Nanobody variants against bovine galectin-4

The target is galectin-4 (LGALS4) from Bos taurus: MAFVPAPGYQPTYNPTLPYHNPIPGGLRVGMSVYIQGVASEHMKRFFVNFEVGQGQGADVAFHFNPRFDGWDKVVLNSKQNGSWGQEERKMSMPFRKGAAFELVFMVMTEHFKVVVNGTPFHEFKHRIPLQMVTHLHVDGDLMLQSINFIGGQPPSNQMPMPAQAYPMPMSAQAYPSPGQYYQQQSRLPTMEGPPAFNPPVPFNGRLQGGLIVRRTIIIKGYIPPTAKSFVINFKVGSSGDVALHINPRMTEGAVVRNSFLNGSWGSEERKVSYNPFGPGQFFDLSVRCGADRFKVYANGKHLFDFSHRLSAFQRVDLVEIHGDVTLSYVQI

The starting nanobody, numbered sequentially along its chain: QVQLQESGGGLVQPGGSLRLSCAASGFTFSQYHMSWVRQAPGKGLEVVSEISGFGGDTYYADSVKGRFTISRDNAKNTLYLQMNSLKPEDTAVYYCAVEEYSYGDHESAYDLRGPGTQVTVSS

Structure prediction before any mutation:
């Protein structure tokens, strides 16, 4: 069962190195690039380049280069016409050899804002107009878990992104969509609310309009090495009913799911094809409301289904997240 | 072509002073951090000091803090290291270096360095 991402959330899972690919729709203010990976045990360097083109000698708008082969530091620069510009350095090293990390580049009007493991790290002023940036290039002493482009979508009156973005059956969206068929033709995943960046835990988010079929909730987070468990609840705020309770338990190595309806817990469900919730690990969780069930993917891979026990699932209007987890991104 | 040439080394007694110079060419000197690195006999490279290209930020290894002063003259494309209160353990070949940017094809971050100048501190 293939994962179909919603517009405005464009992940690539387990890419090989070197990663050297177009930025979907080009670089734009409001876009964020999320990189989850593991620094090699014997890391000397890796880099992330925002490039103008992909040819040999392409200009580099922003070169981000953690180094362990001298004093530990991060080197930041640009390259124009074959020449590096004014070098910037951070003598603090936010990466640890052998450790998982989440690296985020937020594209702001005046600069890139860099966040590592949820902590702001550096701001790099634009030296090359950001609109000239076309490619992301990642290579070095790391393993990539995911690269995800979030936000910054062109206005709706512009050309759709290539791949529409992704495996939407978009030979079909080349079809004119008469207004009378719009609701019945909307078979693609949706994301409705504004994203929350680095929200605190406990998290409480309102689902405007409740759960509808194909609504997708995205949760990116980190499990501290000492974590015991955490909880994600899909709730009806007025009644306290929990349509879906997701409880990763690191101490038991289990992903427990249940419901809490009319004051009572239902039967626990524990079967998963794998367990992505390990101590010290980053995760990317997708919870999609289907007509008959929730469909849940972790790190781009199907994790479990959960059949609807609350038949009026559209009444679910709250997402709660609490426990031993840190959140980097929540889209509801 | 990056070219770096050190000078000013020599033999000095403990407690003495030396001033090293490094002439640089083949790149826009003021845009790069520059480093002094040293190699004692039978040992690997040790970063001694570093200076920013434009901002005047300086950094020192703990072993030389308070005794050594790095400086640069961007009008002359020259890097300096003032070494005071020298100790026998400062005996090494001293190299002026600029860090390599490429990934994968170098053995050290400091492969772009001059031939070095010998400093010998003997009691």
């Amino acid at each position: 069962m293939a994962f179909v991402p919603a517009p405005g959330y464009q992940p690539t899972y387990n890419p090989t190195l070197p990663y050297h690919n177009p930025i979907p729709g080009g670089l734009r203010v409001g876009m964020s690039v999320y990189i989850q990976g593991v620094a090699s045990e014997h890391m000397k360097r890796f880099f992330v380049n925002f490039e103008v083109g992909q040819g040999q000698g392409a200009d580099v708008a922003f070169h981000f280069n953690p180094r362990f082969d001298g004093w530990d530091k991060v080197v930041l620069n640009s390259k124009q016409n074959g020449s590096w510009g004014q070098e910037e350095r951070k003598m603090s090293m936010p990466f640890r050899k052998g450790a998982a990390f989440e690296l985020v580049f937020m594209v702001m009007t005046e600069h890139f804002k860099v966040v590592v493991n949820g902590t702001p790290f550096h701001e790099f002023k634009h030296r090359i107009p950001l609109q000239m940036v076309t490619h992301l290039h990642v290579d070095g002493d790391l393993m990539l878990q995911s690269i995800n482009f979030i936000g910054g979508q062109p206005p709706s009156n512009q050309m759709p992104m290539p791949a529409q973005a992704y495996p939407m059956p978009m030979s079909a969206q080349a079809y004119p969509s008469p207004g009378q068929y719009y609701q019945q033709q909307s078979r693609l995943p949706t994301m409705e609310g504004p994203p929350a960046f680095n929200p605190p835990v406990p998290f409480n988010g309102r689902l405007q309009g409740g759960l509808i079929v194909r609504r997708t909730i995205i949760i990116k987070g980190y499990i501290p090495p000492t974590a015991k468990s955490f909880v994600i609840n899909f709730k009806v705020g007025s009644s306290g009913d929990v349509a879906l309770h997701i409880n990763p338990r690191m101490t038991e190595g289990a992903v427990v799911r249940n419901s809490f309806l009319n004051g009572s817990w239902g039967s626990e469900e524990r079967k998963v094809s794998y367990n992505p919730f390990g101590p010290g690990q980053f995760f990317d969780l997708s919870v999609r409301c289907g007509a008959d069930r929730f469909k849940v993917y972790a790190n781009g891979k199907h994790l479990f289904d959960f059949s609807h026990r609350l038949s009026a699932f559209q009444r679910v209007d709250l997402v709660e997240i609490h426990g031993d987890v840190t959140l980097s991104y929540v889209q509801i | 072509q990056v070219q770096l040439q050190e000078s000013g080394g020599g033999l000095v007694q403990p407690g003495g002073s030396l001033r090293l110079s490094c002439a640089a060419s083949g790149f826009t000197f003021s845009q790069y951090h520059m480093s002094w690195v040293r190699q004692a006999p039978g040992k690997g490279l040790e970063v001694v000091s570093e200076i920013s290209g434009f901002g005047g930020d300086t950094y020192y290894a703990d072993s030389v803090k308070g005794r050594f002063t790095i400086s640069r003259d961007n009008a002359k494309n020259t890097l300096y290291l003032q070494m005071n209160s020298l100790k026998p353990e400062d005996t090494a070949v001293y190299y002026c270096a600029v860090e390599e940017y490429s990934y994968g094809d170098h053995e050290s971050a400091y492969d772009l360095r001059g031939p070095g100048t010998q400093v010998t501190v003997s009691s």

None of these binders has been made or assayed; structures and outcomes alike are computed.

Taken on its own, E99->Q in the binder's CDR3 is predicted to strongly disfavor binding relative to the start. E99 forms salt bridges with the target's R67, K73 and R89, and with glutamine there the binder has no reliable placement. The side chains are similar in size, so this basic patch probably needs the negative charge. E99 stays.

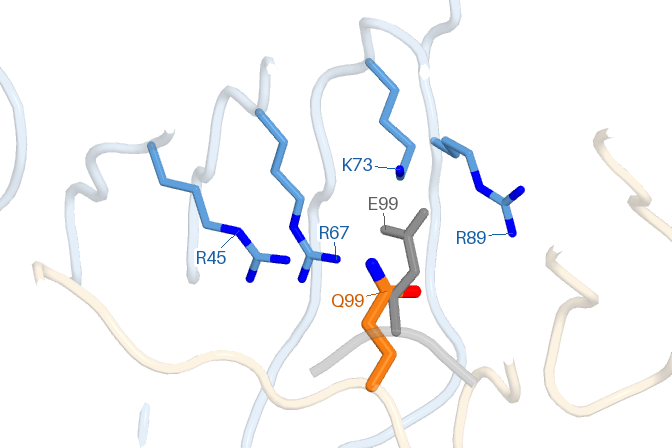
E99->Q, with the old side chain in gray, the new one in orange, and target residues R45, R67, K73 and R89 in blue. These views use one predicted model apiece and draw its polar contacts as dashes; some don't hold up in repeat predictions, and the text doesn't count them.

As far as predicted binding goes, Y101->M in CDR3 is highly detrimental. Y101 lies against the target's H63, V75, N77, W84 and E87 and hydrogen bonds to N77 and E87. The methionine candidate's pose is uncertain, plausibly because a flexible thioether replaces neither the flat ring nor its hydroxyl. Y101 is retained.

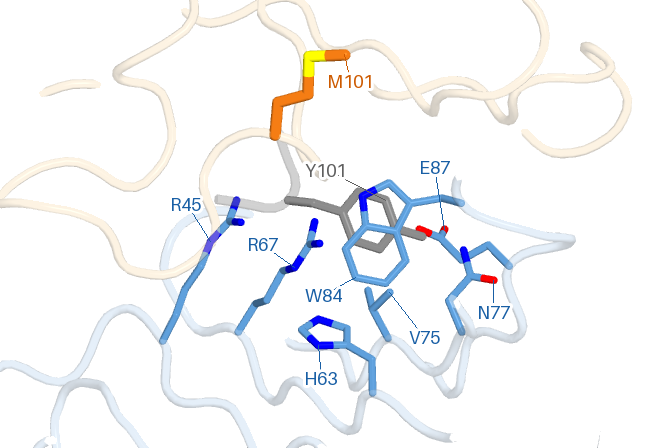
Y101->M among target residues including H63, V75, N77, W84 and E87.

In this binder, F54->R in CDR2 boosts predicted binding. Phenylalanine only rests against the target's Q86, whereas arginine keeps that contact and adds a hydrogen bond to it. A polar donor likely suits the glutamine amide better than a nonpolar ring does. This candidate becomes the best design so far.

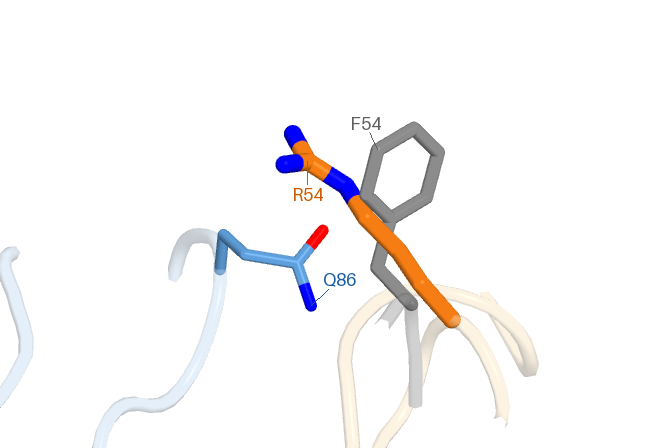
F54->R beside target residue Q86.

By itself, A109->Y in CDR3 is expected to disfavor binding sharply. Alanine sits against the target's D69, and with tyrosine no convincing complex emerges. The ring may be too bulky for the space there, and A109 remains.

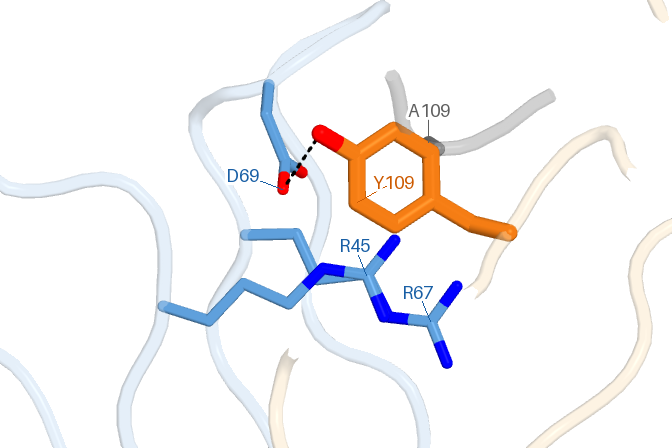
A109->Y with target residues R45, R67 and D69.

For modelled binding to the target, Y103->K in CDR3 is very harmful. Y103 contacts the target's F47, D139 and G140 and hydrogen bonds to D141. Lysine could in principle pair with those aspartates, yet the candidate cannot be placed with confidence. This suggests that the tyrosine's shape matters more than an opposite charge, and the mutation is dropped.

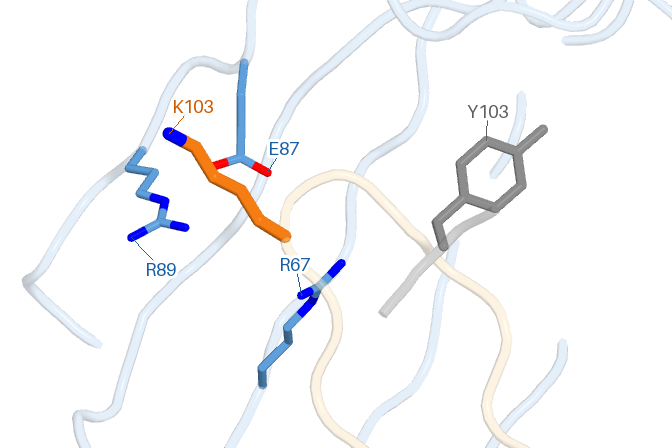
Y103->K, with the old binder overlaid on the new pose and target residues R67, E87 and R89 drawn.

In this binder, Q31->S in CDR1 reduces predicted binding. Serine preserves the hydrogen bonds from the binder's backbone to the target's Q86 and E87, but loses glutamine's packing against G85 and Q86. It seems too short to cover that stretch of loop and is not kept.

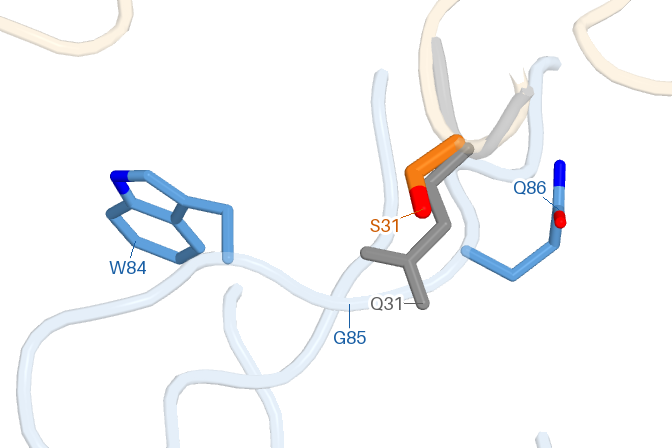
Q31->S with target residues W84, G85 and Q86.

Taken alone, Q31->N appears to favor binding in the prediction. Asparagine keeps both the backbone hydrogen bonds and the packing against the target's G85 and Q86, and adds a hydrogen bond to the backbone of target W84. The shorter amide may be better placed for that bond while still covering the loop. N31 joins R54 in the best design so far.

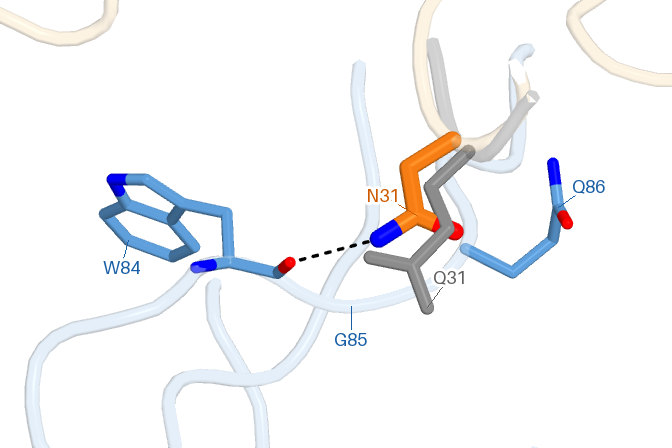
Q31->N with target residues W84, G85 and Q86.

As far as computed binding goes, H33->R in CDR1 together with R54->N in CDR2 is severely detrimental. H33 hydrogen bonds to the target's E87 and lies against E87 and R89, while R54 engages target Q86. With both replaced, no dependable pose is found. Arginine at 33 may be repelled by R89, or asparagine may fall short of Q86, but the effects cannot be separated. Neither mutation is kept.

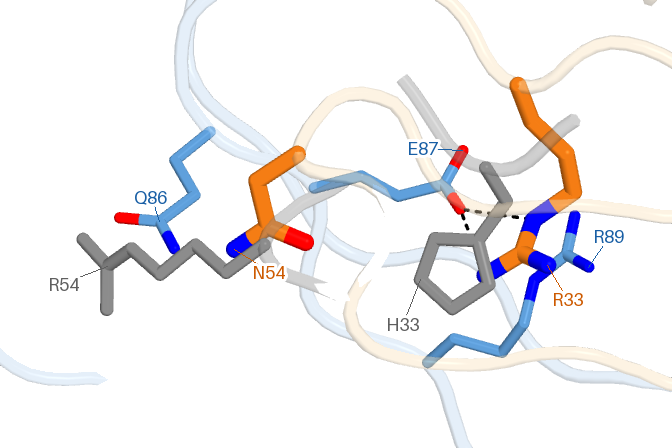
H33->R and R54->N with target residues Q86, E87 and R89.

In this binder, the CDR3 pair E100->I and S102->D greatly reduces predicted binding. Both original residues hydrogen bond through their backbones to the target's R45. Those bonds disappear, leaving I100 just grazing target W84, and D102 grazing K79 and W84. The binder's E99 trades its salt bridges with K73 and R89 for one with R45, and its Y101 gains packing against R67 and E87 but loses the hydrogen bond to N77. The loop seems to shift, though neither mutation can be blamed alone. Both are discarded.

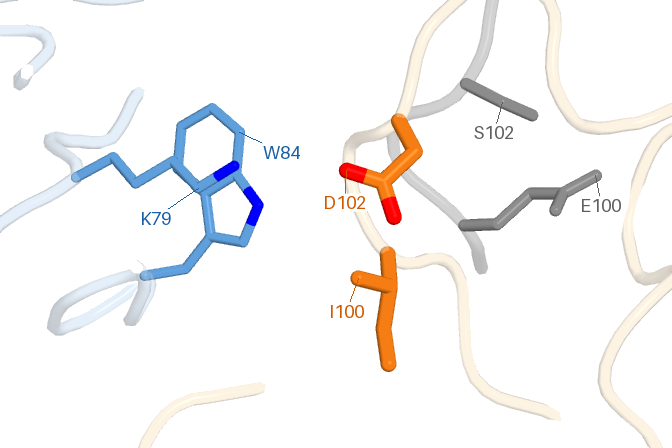
E100->I and S102->D with target residues K79 and W84.

On its own, E100->Q is predicted to be roughly binding-neutral. The hydrogen bond to the target's R45 comes from the backbone and survives, so the charge here seems to matter little. The binder's Y103 moves its packing from target D139 to D141. The best design so far is unchanged.

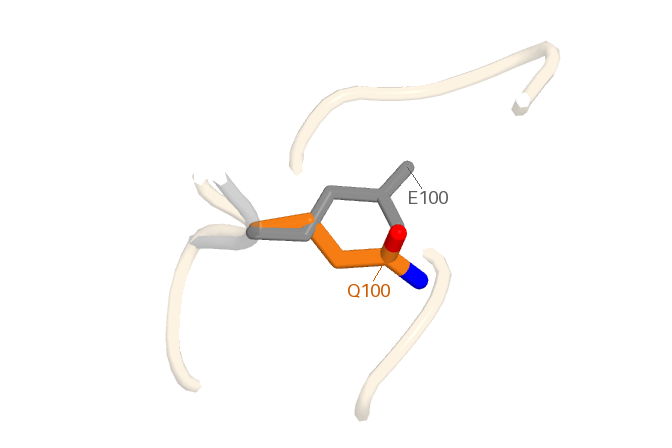
E100->Q, with no target residue near enough to be drawn.

For predicted binding, H33->Y in CDR1 combined with E100->S in CDR3 is slightly beneficial. Tyrosine gives up histidine's side-chain hydrogen bond to the target's E87, but keeps the backbone one and the packing against E87 and R89. Serine retains the backbone bond to target R45, and the binder's Y103 loses contact with D139. The contacts do not explain the small gain, and neither mutation can take sole credit. Both are carried forward with N31 and R54.

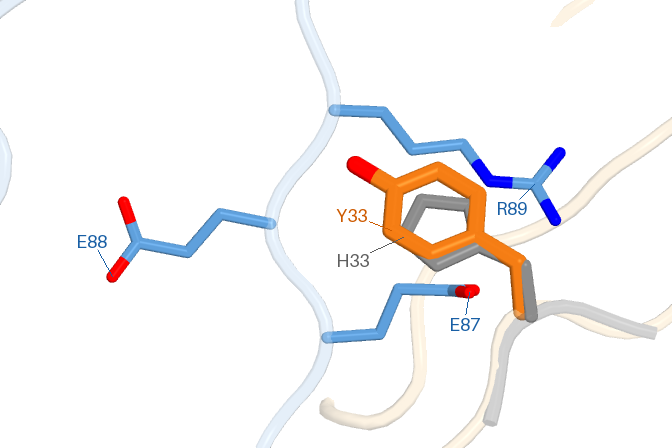
H33->Y with target residues E87, E88 and R89.

In this binder, A109->N leaves predicted binding about the same. Asparagine still sits against the target's D69 and adds hydrogen bonds to its side chain and backbone. The binder's Y103 gains a hydrogen bond to the backbone of target G140, and its E99 is no longer close to the like charge of D69. The cost of stripping water from the polar groups may offset these gains. A109 stays.

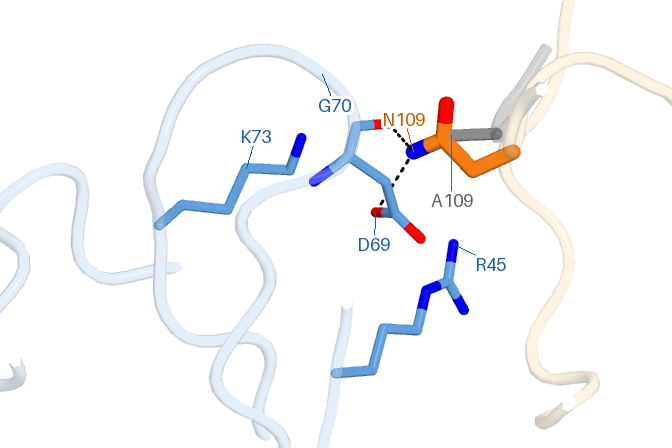
A109->N with target residues R45, D69, G70 and K73.

Taken on its own, N31->Y appears close to binding-neutral in the model. Tyrosine loses the hydrogen bond to the target's W84 but keeps the packing against G85 and Q86 and the backbone bonds to Q86 and E87. Elsewhere, the binder's Y103 bonds to the backbone of target G140, and its H106 meets target K44. These contacts may compensate, or the W84 bond may contribute little. N31 is retained.

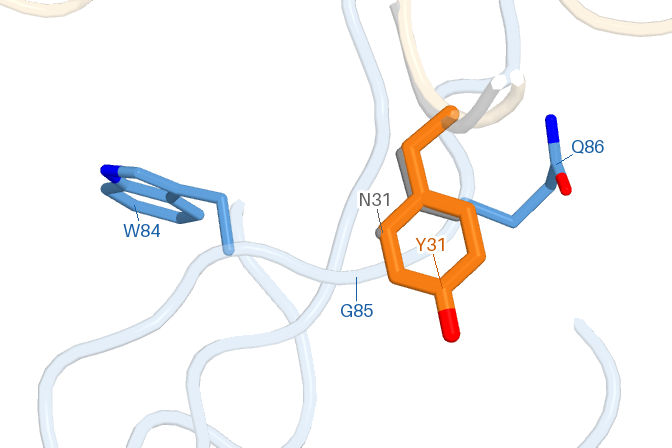
N31->Y with target residues W84, G85 and Q86.

As far as binding the target goes, Y33->D in CDR1 with Y59->W in CDR2 is predicted to be highly detrimental. Y33 lies against the target's E87 and R89, and Y59 against W71 and M91, whereas the new candidate has no trustworthy pose. Aspartate could be repelled by E87, and tryptophan could crowd W71, but either or both may be responsible. Neither is adopted.

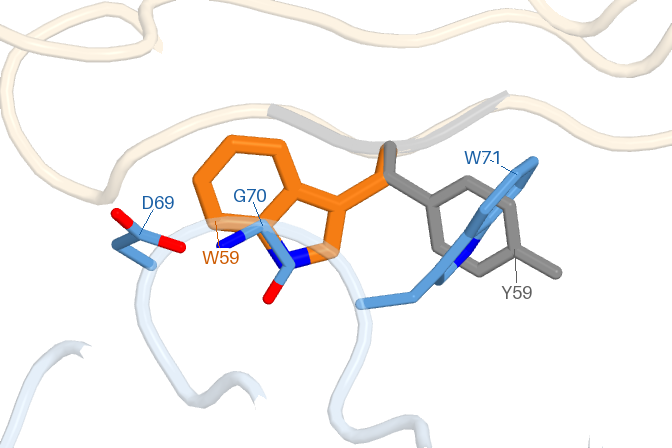
Y59->W, with the old binder overlaid on the new pose and target residues D69, G70 and W71 drawn.

The best design overall carries Q31->N, H33->Y, F54->R and E100->S. It has a confidently modelled interface and is predicted to bind far better than the start.

Its sequence is: QVQLQESGGGLVQPGGSLRLSCAASGFTFSNYYMSWVRQAPGKGLEVVSEISGRGGDTYYADSVKGRFTISRDNAKNTLYLQMNSLKPEDTAVYYCAVESYSYGDHESAYDLRGPGTQVTVSS

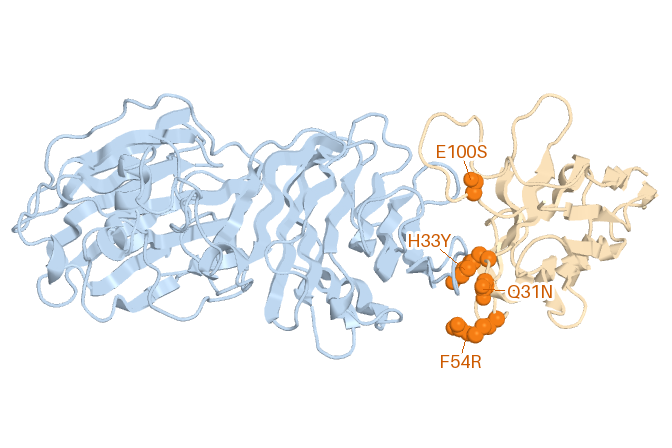
The whole final complex, with the target in pale blue, the binder in pale orange, and side chains that differ from the start as orange spheres.

Against this target, the predictions favor a CDR3 with an acid at 99 facing the target's R67, K73 and R89, a tyrosine at 101 against H63, V75, N77 and W84, and another tyrosine at 103 near G140. Binder positions 100 and 102 hold target R45 through their backbones, and 100 accepts glutamate, glutamine or serine. Position 109 suits a compact residue such as alanine or asparagine.

In CDR1 and CDR2, the predictions favor a side chain at 31 that covers the target's G85 and Q86, with asparagine and tyrosine doing about equally well, and a histidine or tyrosine ring at 33 against target E87 and R89. Arginine is preferred to phenylalanine at 54, although the final model shows it touching target Q86 without the hydrogen bond. The binder's E50 pairs with target R89 and its Y59 rests on W71 and M91, but neither is tested alone.

The predictions argue against neutralizing 99, exchanging the rings at 101 or 103 for flexible chains, putting a bulky ring at 109, or shrinking 31 to serine. Arginine or aspartate at 33, asparagine at 54, tryptophan at 59, isoleucine at 100 and aspartate at 102 also call for caution, though that evidence comes only from paired mutations.